The binder covers a largely helical surface of its target, guanosine-3',5'-bis(diphosphate) 3'-pyrophosphohydrolase / GTP pyrophosphokinase, also called (p)ppGpp synthetase II. Nonpolar and charged side chains share this surface, which the 68-residue minibinder meets mainly with its second and third helices. All structures and outcomes here come from computation, and none has been checked in the lab.

Target sequence: MLTLAQRAKAFAIEAHKDQKYGERDYSFHLEGVVVNVVERNRDNPMLQTLVAIAWLHDVVEDTDVTVQMIEREFGLCIALGVKTLSKQEGQDYNDYMLGCCKSALAREVKICDTMFNLQQSFLNNREKGMKKYPEQLAILVAGHWKEELLFYKEEE

Starting binder: MSEEEKELERAIKEARKFVKKYGHDTDSRKKVKYFKKFLEKYAKKFIKNNPRLLARILDLFYQVFRRA

The two are predicted to dock like this:
């Protein structure tokens, strides 16, 4: 019998099958995020749920998969986590980050995703990521000062 | 390995100094500024020498910061 995490992995790999992360299959990114989740959450009773959300976190944003499909397959808890992590077209970045910080599960997955992207940005000299991801990670770890960050980013 | 452990110890010491100085500061914008600077410093340091250390340092720093 497949675990929740194994079912989420299989679903995400199929959904992203034609997608790349740089020169690698998209599963390279997803697996890196999942490794971060496992390393940070070994003693967390929600580990399987976090891993499932991590596998699925981009399927709604990047593919034809809908939140309703995730809810049907994996239940409401995972579907809400994925929905929170899926930035909508036109959604303000600070509003998106506020949403991520308000959900314990989405926040943790977003931390792990940001850690992976930070490392990849510095490894590949991606200047935009090298500026973005340290700040994004700091916001997520602080967990509740996004509105203050809005004023900080907009100050002259 | 020995160099890797020494760099981890330095990063932990610096994280604890930042937490001691700023950990109970109610100004969240200041916390973000110093945390961002810390992350940028250690990301740059470890990418050149050992990129796998970055994930370990970030996790250790988060654990230290959370405990404050």
């Amino acid at each position: 019998m497949l675990t929740l995490a194994q079912r989420a992995k299989a679903f995400a790999i199929e959904a992203h099958k034609d997608q790349k992360y740089g020169e690698r299959d998209y599963s390279f990114h997803l697996e890196g995020v999942v490794v971060n989740v496992v390393e940070r959450n070994r003693d967390n009773p929600m580990l399987q749920t976090l891993v499932a959300i991590a596998w699925l976190h981009d399927v709604v944003e990047d593919t034809d998969v809908t939140v309703q499909m995730i809810e049907r397959e994996f239940g409401l808890c995972i579907a809400l986590g994925v929905k929170t992590l899926s930035k909508q077209e036109g959604q303000d970045y600070n509003d998106y980050m506020l949403g991520c910080c308000k959900s314990a599960l989405a926040r943790e997955v977003k931390i792990c995703d940001t850690m992976f992207n930070l490392q990849q940005s510095f490894l590949n000299n991606r200047e935009k990521g090298m500026k973005k991801y340290p700040e994004q990670l700091a916001i997520l770890v602080a967990g509740h000062w996004k509105e203050e960050l809005l004023f900080y980013k907009e100050e002259e | 390995m020995s160099e890797e452990e020494k760099e981890l110890e330095r990063a932990i010491k610096e994280a604890r100094k930042f937490v001691k100085k700023y950990g109970h500061d109610t100004d969240s914008r200041k916390k973000v500024k110093y945390f961002k600077k810390f992350l940028e410093k250690y990301a740059k340091k470890f990418i050149k020498n050992n990129p796998r250390l970055l994930a370990r340092i970030l996790d250790l720093f988060y654990q230290v910061f959370r405990r404050a």

Each design alters the current lead, the best binder so far, and every substitution is in the binder.

## Design 1: the tail

R66→K with A68→S is predicted to improve binding, and both carry forward. Neither tail position holds a lasting contact with the target, before or after. Binder R29 gains contact with target L149, but the link to either substitution is unclear.

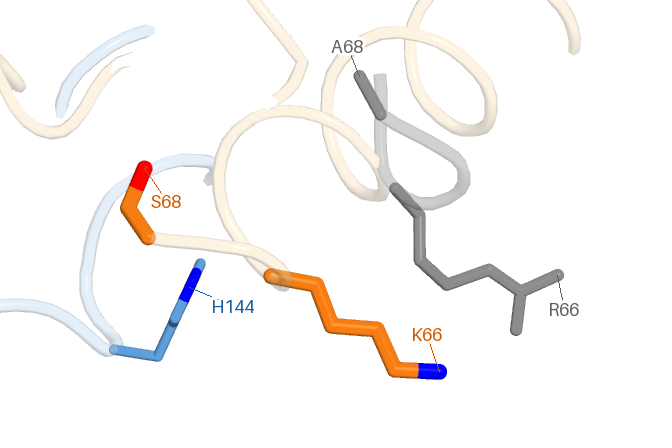
R66→K and A68→S near target H144, with the old binder overlaid on the new pose, old side chains in gray, new ones in orange and the target in blue. Each close-up shows one of several predicted models, with close polar atoms joined by dashes; the text goes by what most predictions agree on, which may be fewer bonds.

## Design 2: positions 32 and 52

V32→F with R52→K ranks far lower. In the lead, V32 on helix 2 touches target W145, and R52 on helix 3 forms a salt bridge with target E39. The variant has no reliable pose, so its contacts cannot explain the drop.

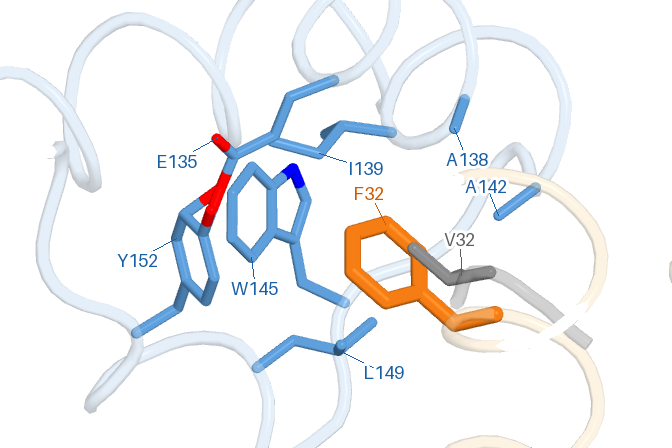
V32→F among target A138, I139, A142 and W145.

## Design 3: position 62

Y62→E is expected to help, and joins the lead. The tyrosine on helix 3 rests against target V141. Glutamate keeps that contact and adds salt bridges to target R40 and R107, so the gain probably comes from placing a negative charge beside these arginines.

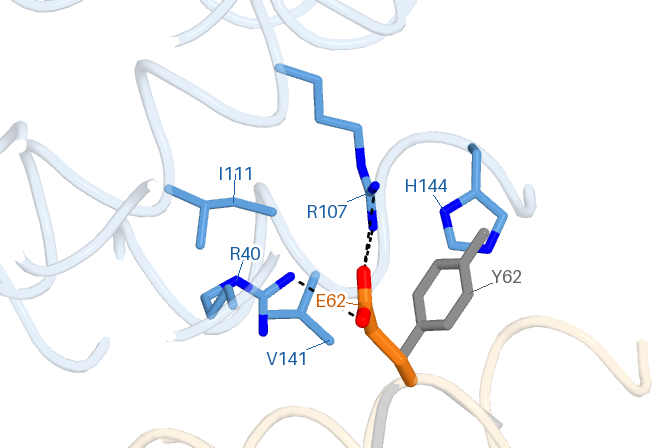
Y62→E with target R40, R107 and V141.

## Design 4: positions 40 and 58

With E40→F and L58→W, predicted affinity is much lower. The lead's E40 touches target P134, while its L58 sits against target R40, M115 and L137. Aromatic rings may be too bulky here, but the variant cannot be placed with confidence, and neither substitution can be singled out.

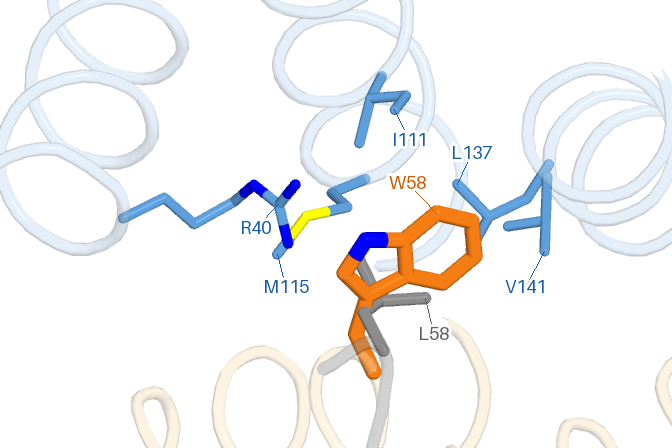
L58→W with target R40, M115 and L137.

## Design 5: positions 40 and 52

E40→L with R52→H is predicted to bind worse. Leucine still touches target P134, but histidine only grazes target E39, where arginine makes a salt bridge. Losing that charge pair is a plausible cost, though other contacts shift too: binder K36 gains a bridge to target E135, and binder E62 leaves target V141.

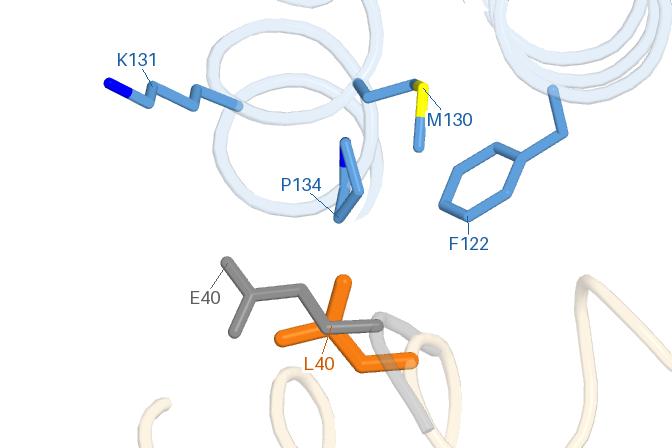
E40→L near target F122, M130, K131 and P134.

## Design 6: position 28

S28→L ranks higher and becomes the current lead. The small, polar serine on helix 2 hardly reaches target L149, whereas leucine lies against both H144 and L149, probably burying more nonpolar surface. On helix 3, binder A55 and L58 also pick up target E39 and V141, respectively.

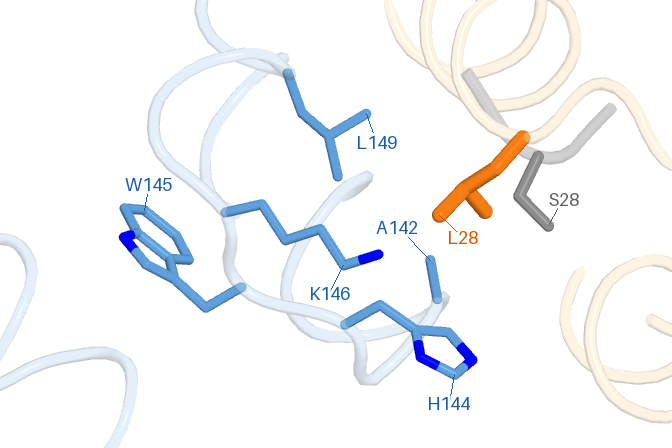
S28→L beside target H144, W145 and L149.

## Design 7: position 42

Y42→L is expected to hurt. Neither side chain at this helix 2 position consistently touches the target, yet binder K44 loses its hydrogen bond to target N125. The effect may be indirect, through the shape of the binder itself.

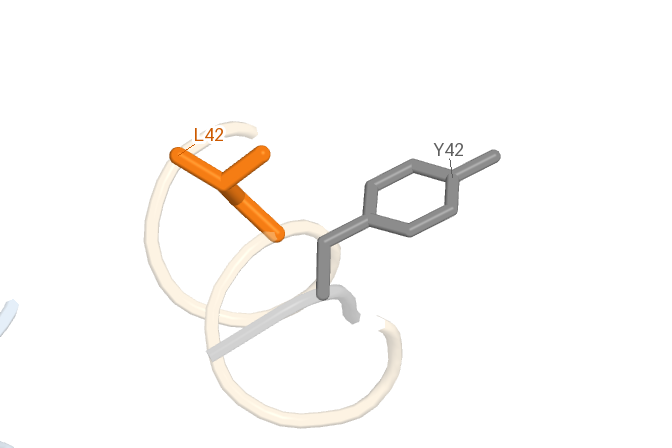
Y42→L, with no target residue close enough to show.

## Design 8: positions 29 and 47

R29→I with I47→A leaves predicted affinity about the same, so the lead stays. Isoleucine keeps arginine's contact with target F151, but gives up L149 and a hydrogen bond to the E148 backbone. Further along helix 2, alanine retains target Q119 and L123 while losing F122. These lost contacts appear dispensable in this combination.

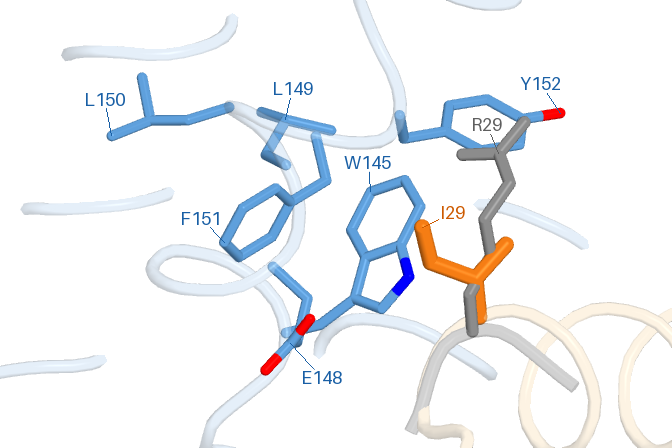
R29→I near target E148, L149 and F151.

## Design 9: position 32

V32→F alone is predicted to impair binding severely. Valine just brushes target A138, I139, A142 and L149, while phenylalanine presses against A138, I139 and L149.

Contacts rearrange elsewhere: binder L28 trades target H144 for K146, binder R29 trades target F151 for Y152, and binder K44 loses its bond to target N125. The ring may be wedging the helix out of position.

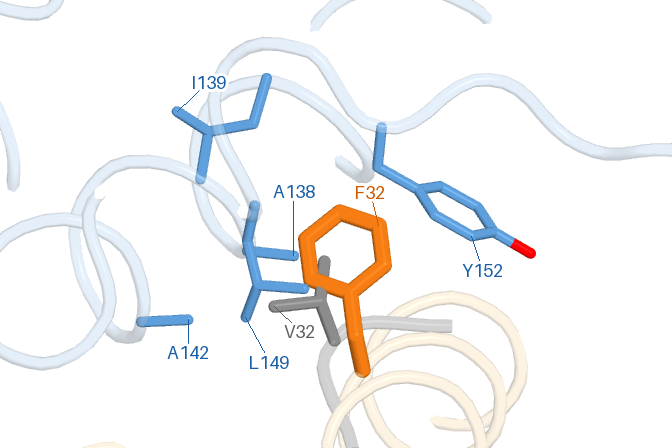
V32→F with target A138, I139, A142 and L149.

## Design 10: position 62

E62→D ranks lower. Aspartate keeps the salt bridge to target R40, but loses the bridge to R107 and the contact with V141. It has the same charge and is one carbon shorter, which suggests that reach matters here.

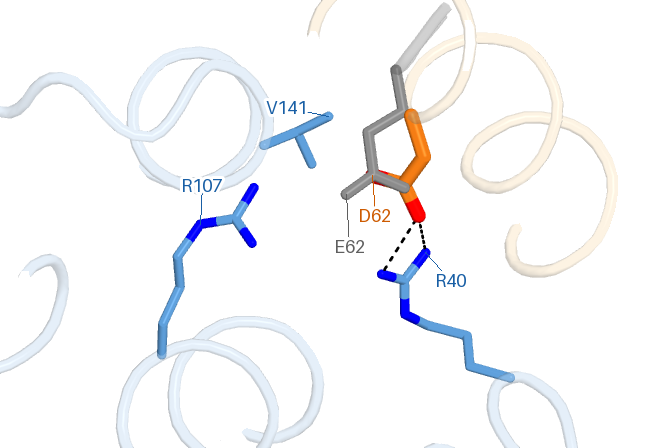
E62→D with target R40, R107 and V141.

## Design 11: positions 36 and 65

K36→P with F65→Y is predicted to bind far worse. Proline keeps target P134 and E135 and exchanges F151 for A138, while tyrosine, in the tail, keeps target V141 and A142. Binder L28, R29 and F35 lose target H144, F151 and V141, respectively. Proline lacks the backbone NH that a helix relies on and may distort helix 2, though tyrosine's added hydroxyl could also contribute.

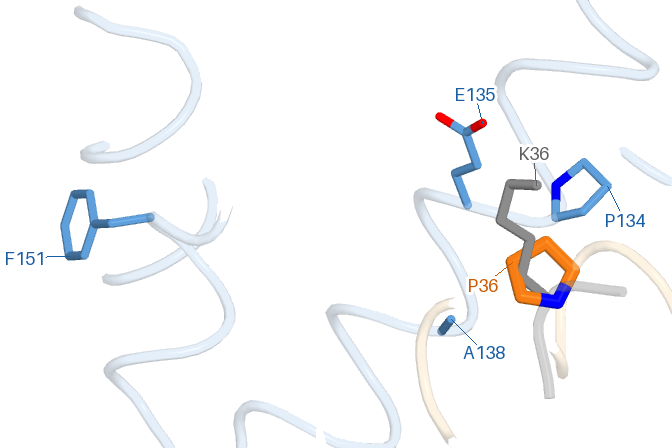
K36→P with target P134, E135, A138 and F151.

## Design 12: positions 36 and 43

Predicted affinity is higher with K36→A and A43→G, and both enter the lead. Alanine keeps lysine's contact with target F151 but drops P134 and E135, and glycine only skims target F122, which A43 touches more fully. Binder R29 also loses target F151. The contacts do not explain the gain, although smaller side chains might let helix 2 settle more easily.

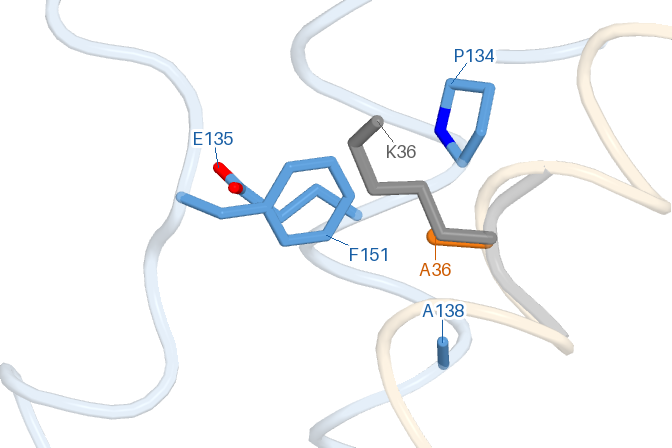
K36→A with target P134, E135, A138 and F151.

## Design 13: positions 29 and 50

R29→F with N50→L is expected to hurt badly. Phenylalanine exchanges the hydrogen bond to the target's E148 backbone for contact with L149 and Y152. In the loop before helix 3, asparagine scarcely meets target Q119, while leucine lies against L118 and Q119. Meanwhile, binder K33 and A36 lose target F151, and binder P51 loses target V35, so the new contacts may come at the expense of the wider fit.

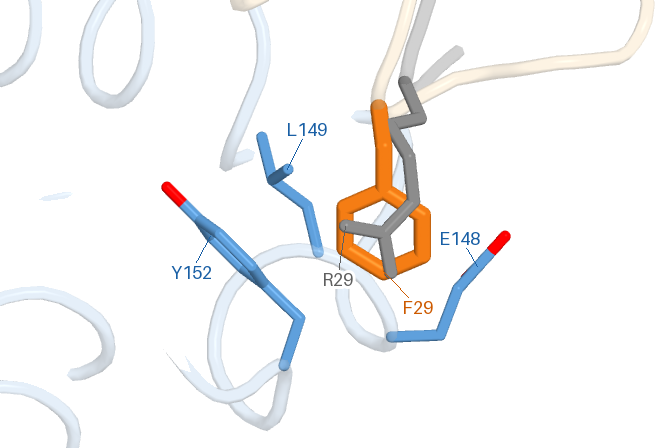
R29→F near target E148, L149 and Y152.

## Design 14: positions 29 and 58

R29→F with L58→V ranks about level with the current lead and is not kept. Phenylalanine again gives up the bond to target E148, this time touching L149 and F151. The shorter valine retains target R40, M115 and V141 but no longer reaches L137.

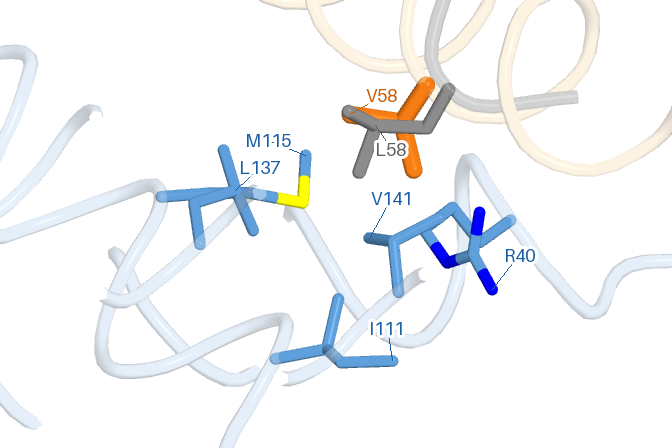
L58→V with target R40, M115, L137 and V141.

## Design 15: position 29

On its own, R29→F is predicted to bind much worse. The ring leans on target E148 and L149 without the hydrogen bond, and binder A36 and A55 lose target F151 and E39, respectively. The missing bond cannot be the whole reason, since designs 8 and 14 tolerate its loss. The effect seems to depend on the accompanying substitutions.

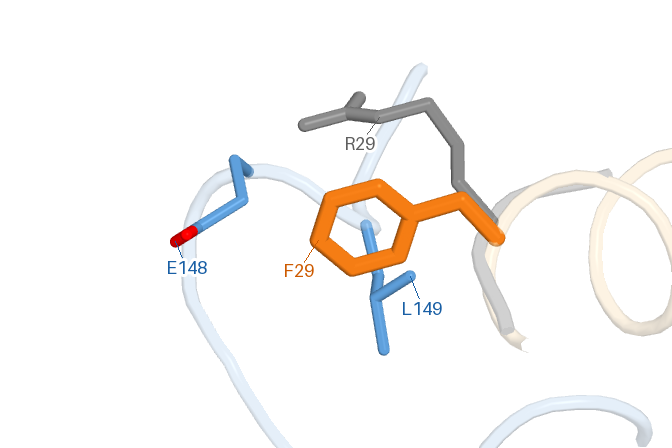
R29→F beside target E148 and L149.

## Design 16: position 50

N50→L alone ranks far lower. Leucine touches target L118 in place of asparagine's faint contact with Q119, and binder A55 loses target R40. Asparagine often supports turns and the starts of helices, so replacing it may disturb the loop that positions helix 3.

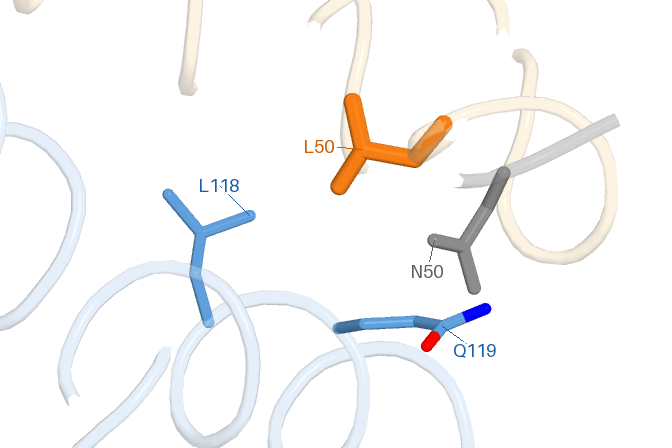
N50→L near target L118 and Q119, with the old binder overlaid on the new pose.

## Design 17: position 39

With L39→I, predicted affinity is sharply lower. Isoleucine keeps target P134 but swaps L137 for L118, while binder A36, P51 and A55 lose target F151, V35 and R40, respectively. The two side chains are the same size, but isoleucine branches closer to the backbone, which probably changes how helix 2 sits.

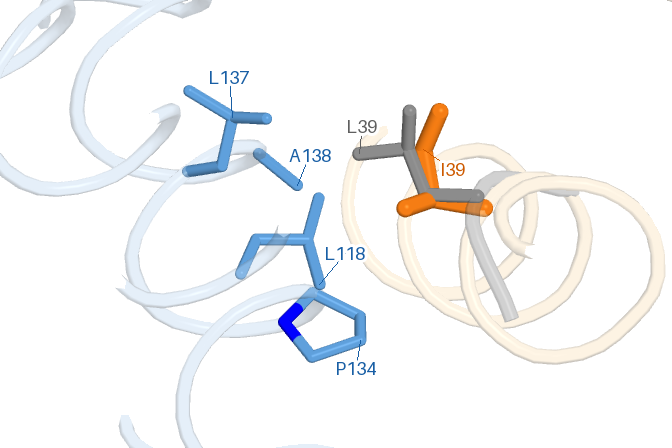
L39→I with target L118, P134 and L137.

## Design 18: position 50

N50→V is predicted to impair binding, though less than leucine does. Valine makes no lasting contact, even with target Q119, and binder R52 no longer nestles against target E39. Both nonpolar replacements fare worse, consistent with a structural role for asparagine.

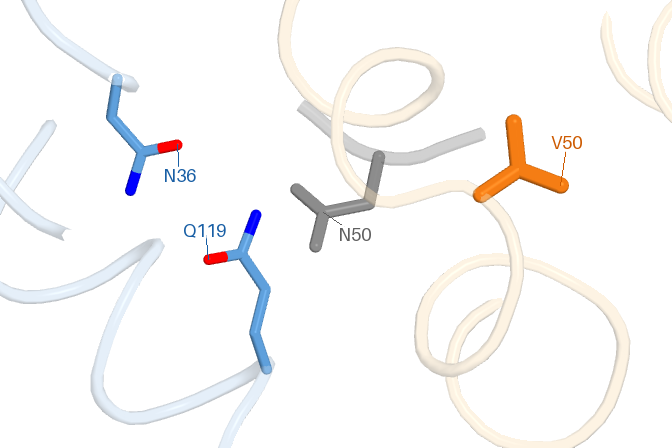
N50→V near target N36 and Q119.

## The final binder

Design 12 is the best overall and ranks far higher than the start, with a confidently modelled interface. It carries S28→L, K36→A, A43→G, Y62→E, R66→K and A68→S.

Final binder: MSEEEKELERAIKEARKFVKKYGHDTDLRKKVKYFAKFLEKYGKKFIKNNPRLLARILDLFEQVFKRS

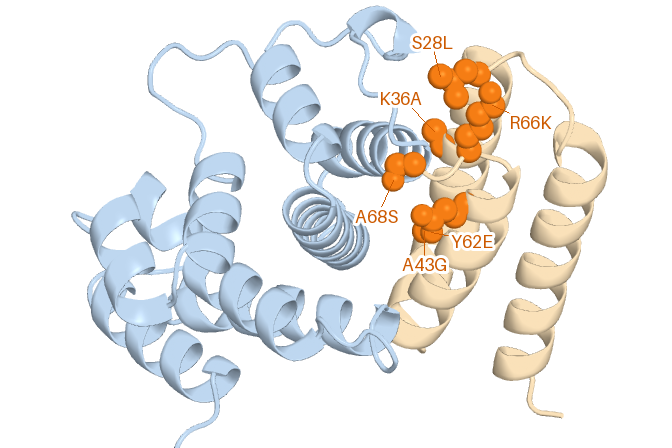
The final complex, with the target in pale blue, the binder in pale orange and side chains that differ from the start as orange spheres.

## What this target wants

The predictions favor closely fitted nonpolar side chains along the target's P134 to A142 stretch, supplied by binder V32, F35, L39, L58 and F65. Leucine at binder position 28 extends this surface to target H144 and L149. Small residues at 36 and 43 are favored as a pair.

On helix 3, the models favor complementary charge with enough reach, most clearly glutamate at 62 for target R40 and R107. Binder D59 also pairs with target R40, and binder R52 with target E39, though neither is varied alone.

The predictions also favor keeping binder Y42 and N50, despite their minimal contact, and arginine is the safer choice at 29. They argue against phenylalanine at 32, isoleucine at 39, aspartate at 62 and, less certainly, proline at 36 or tryptophan at 58.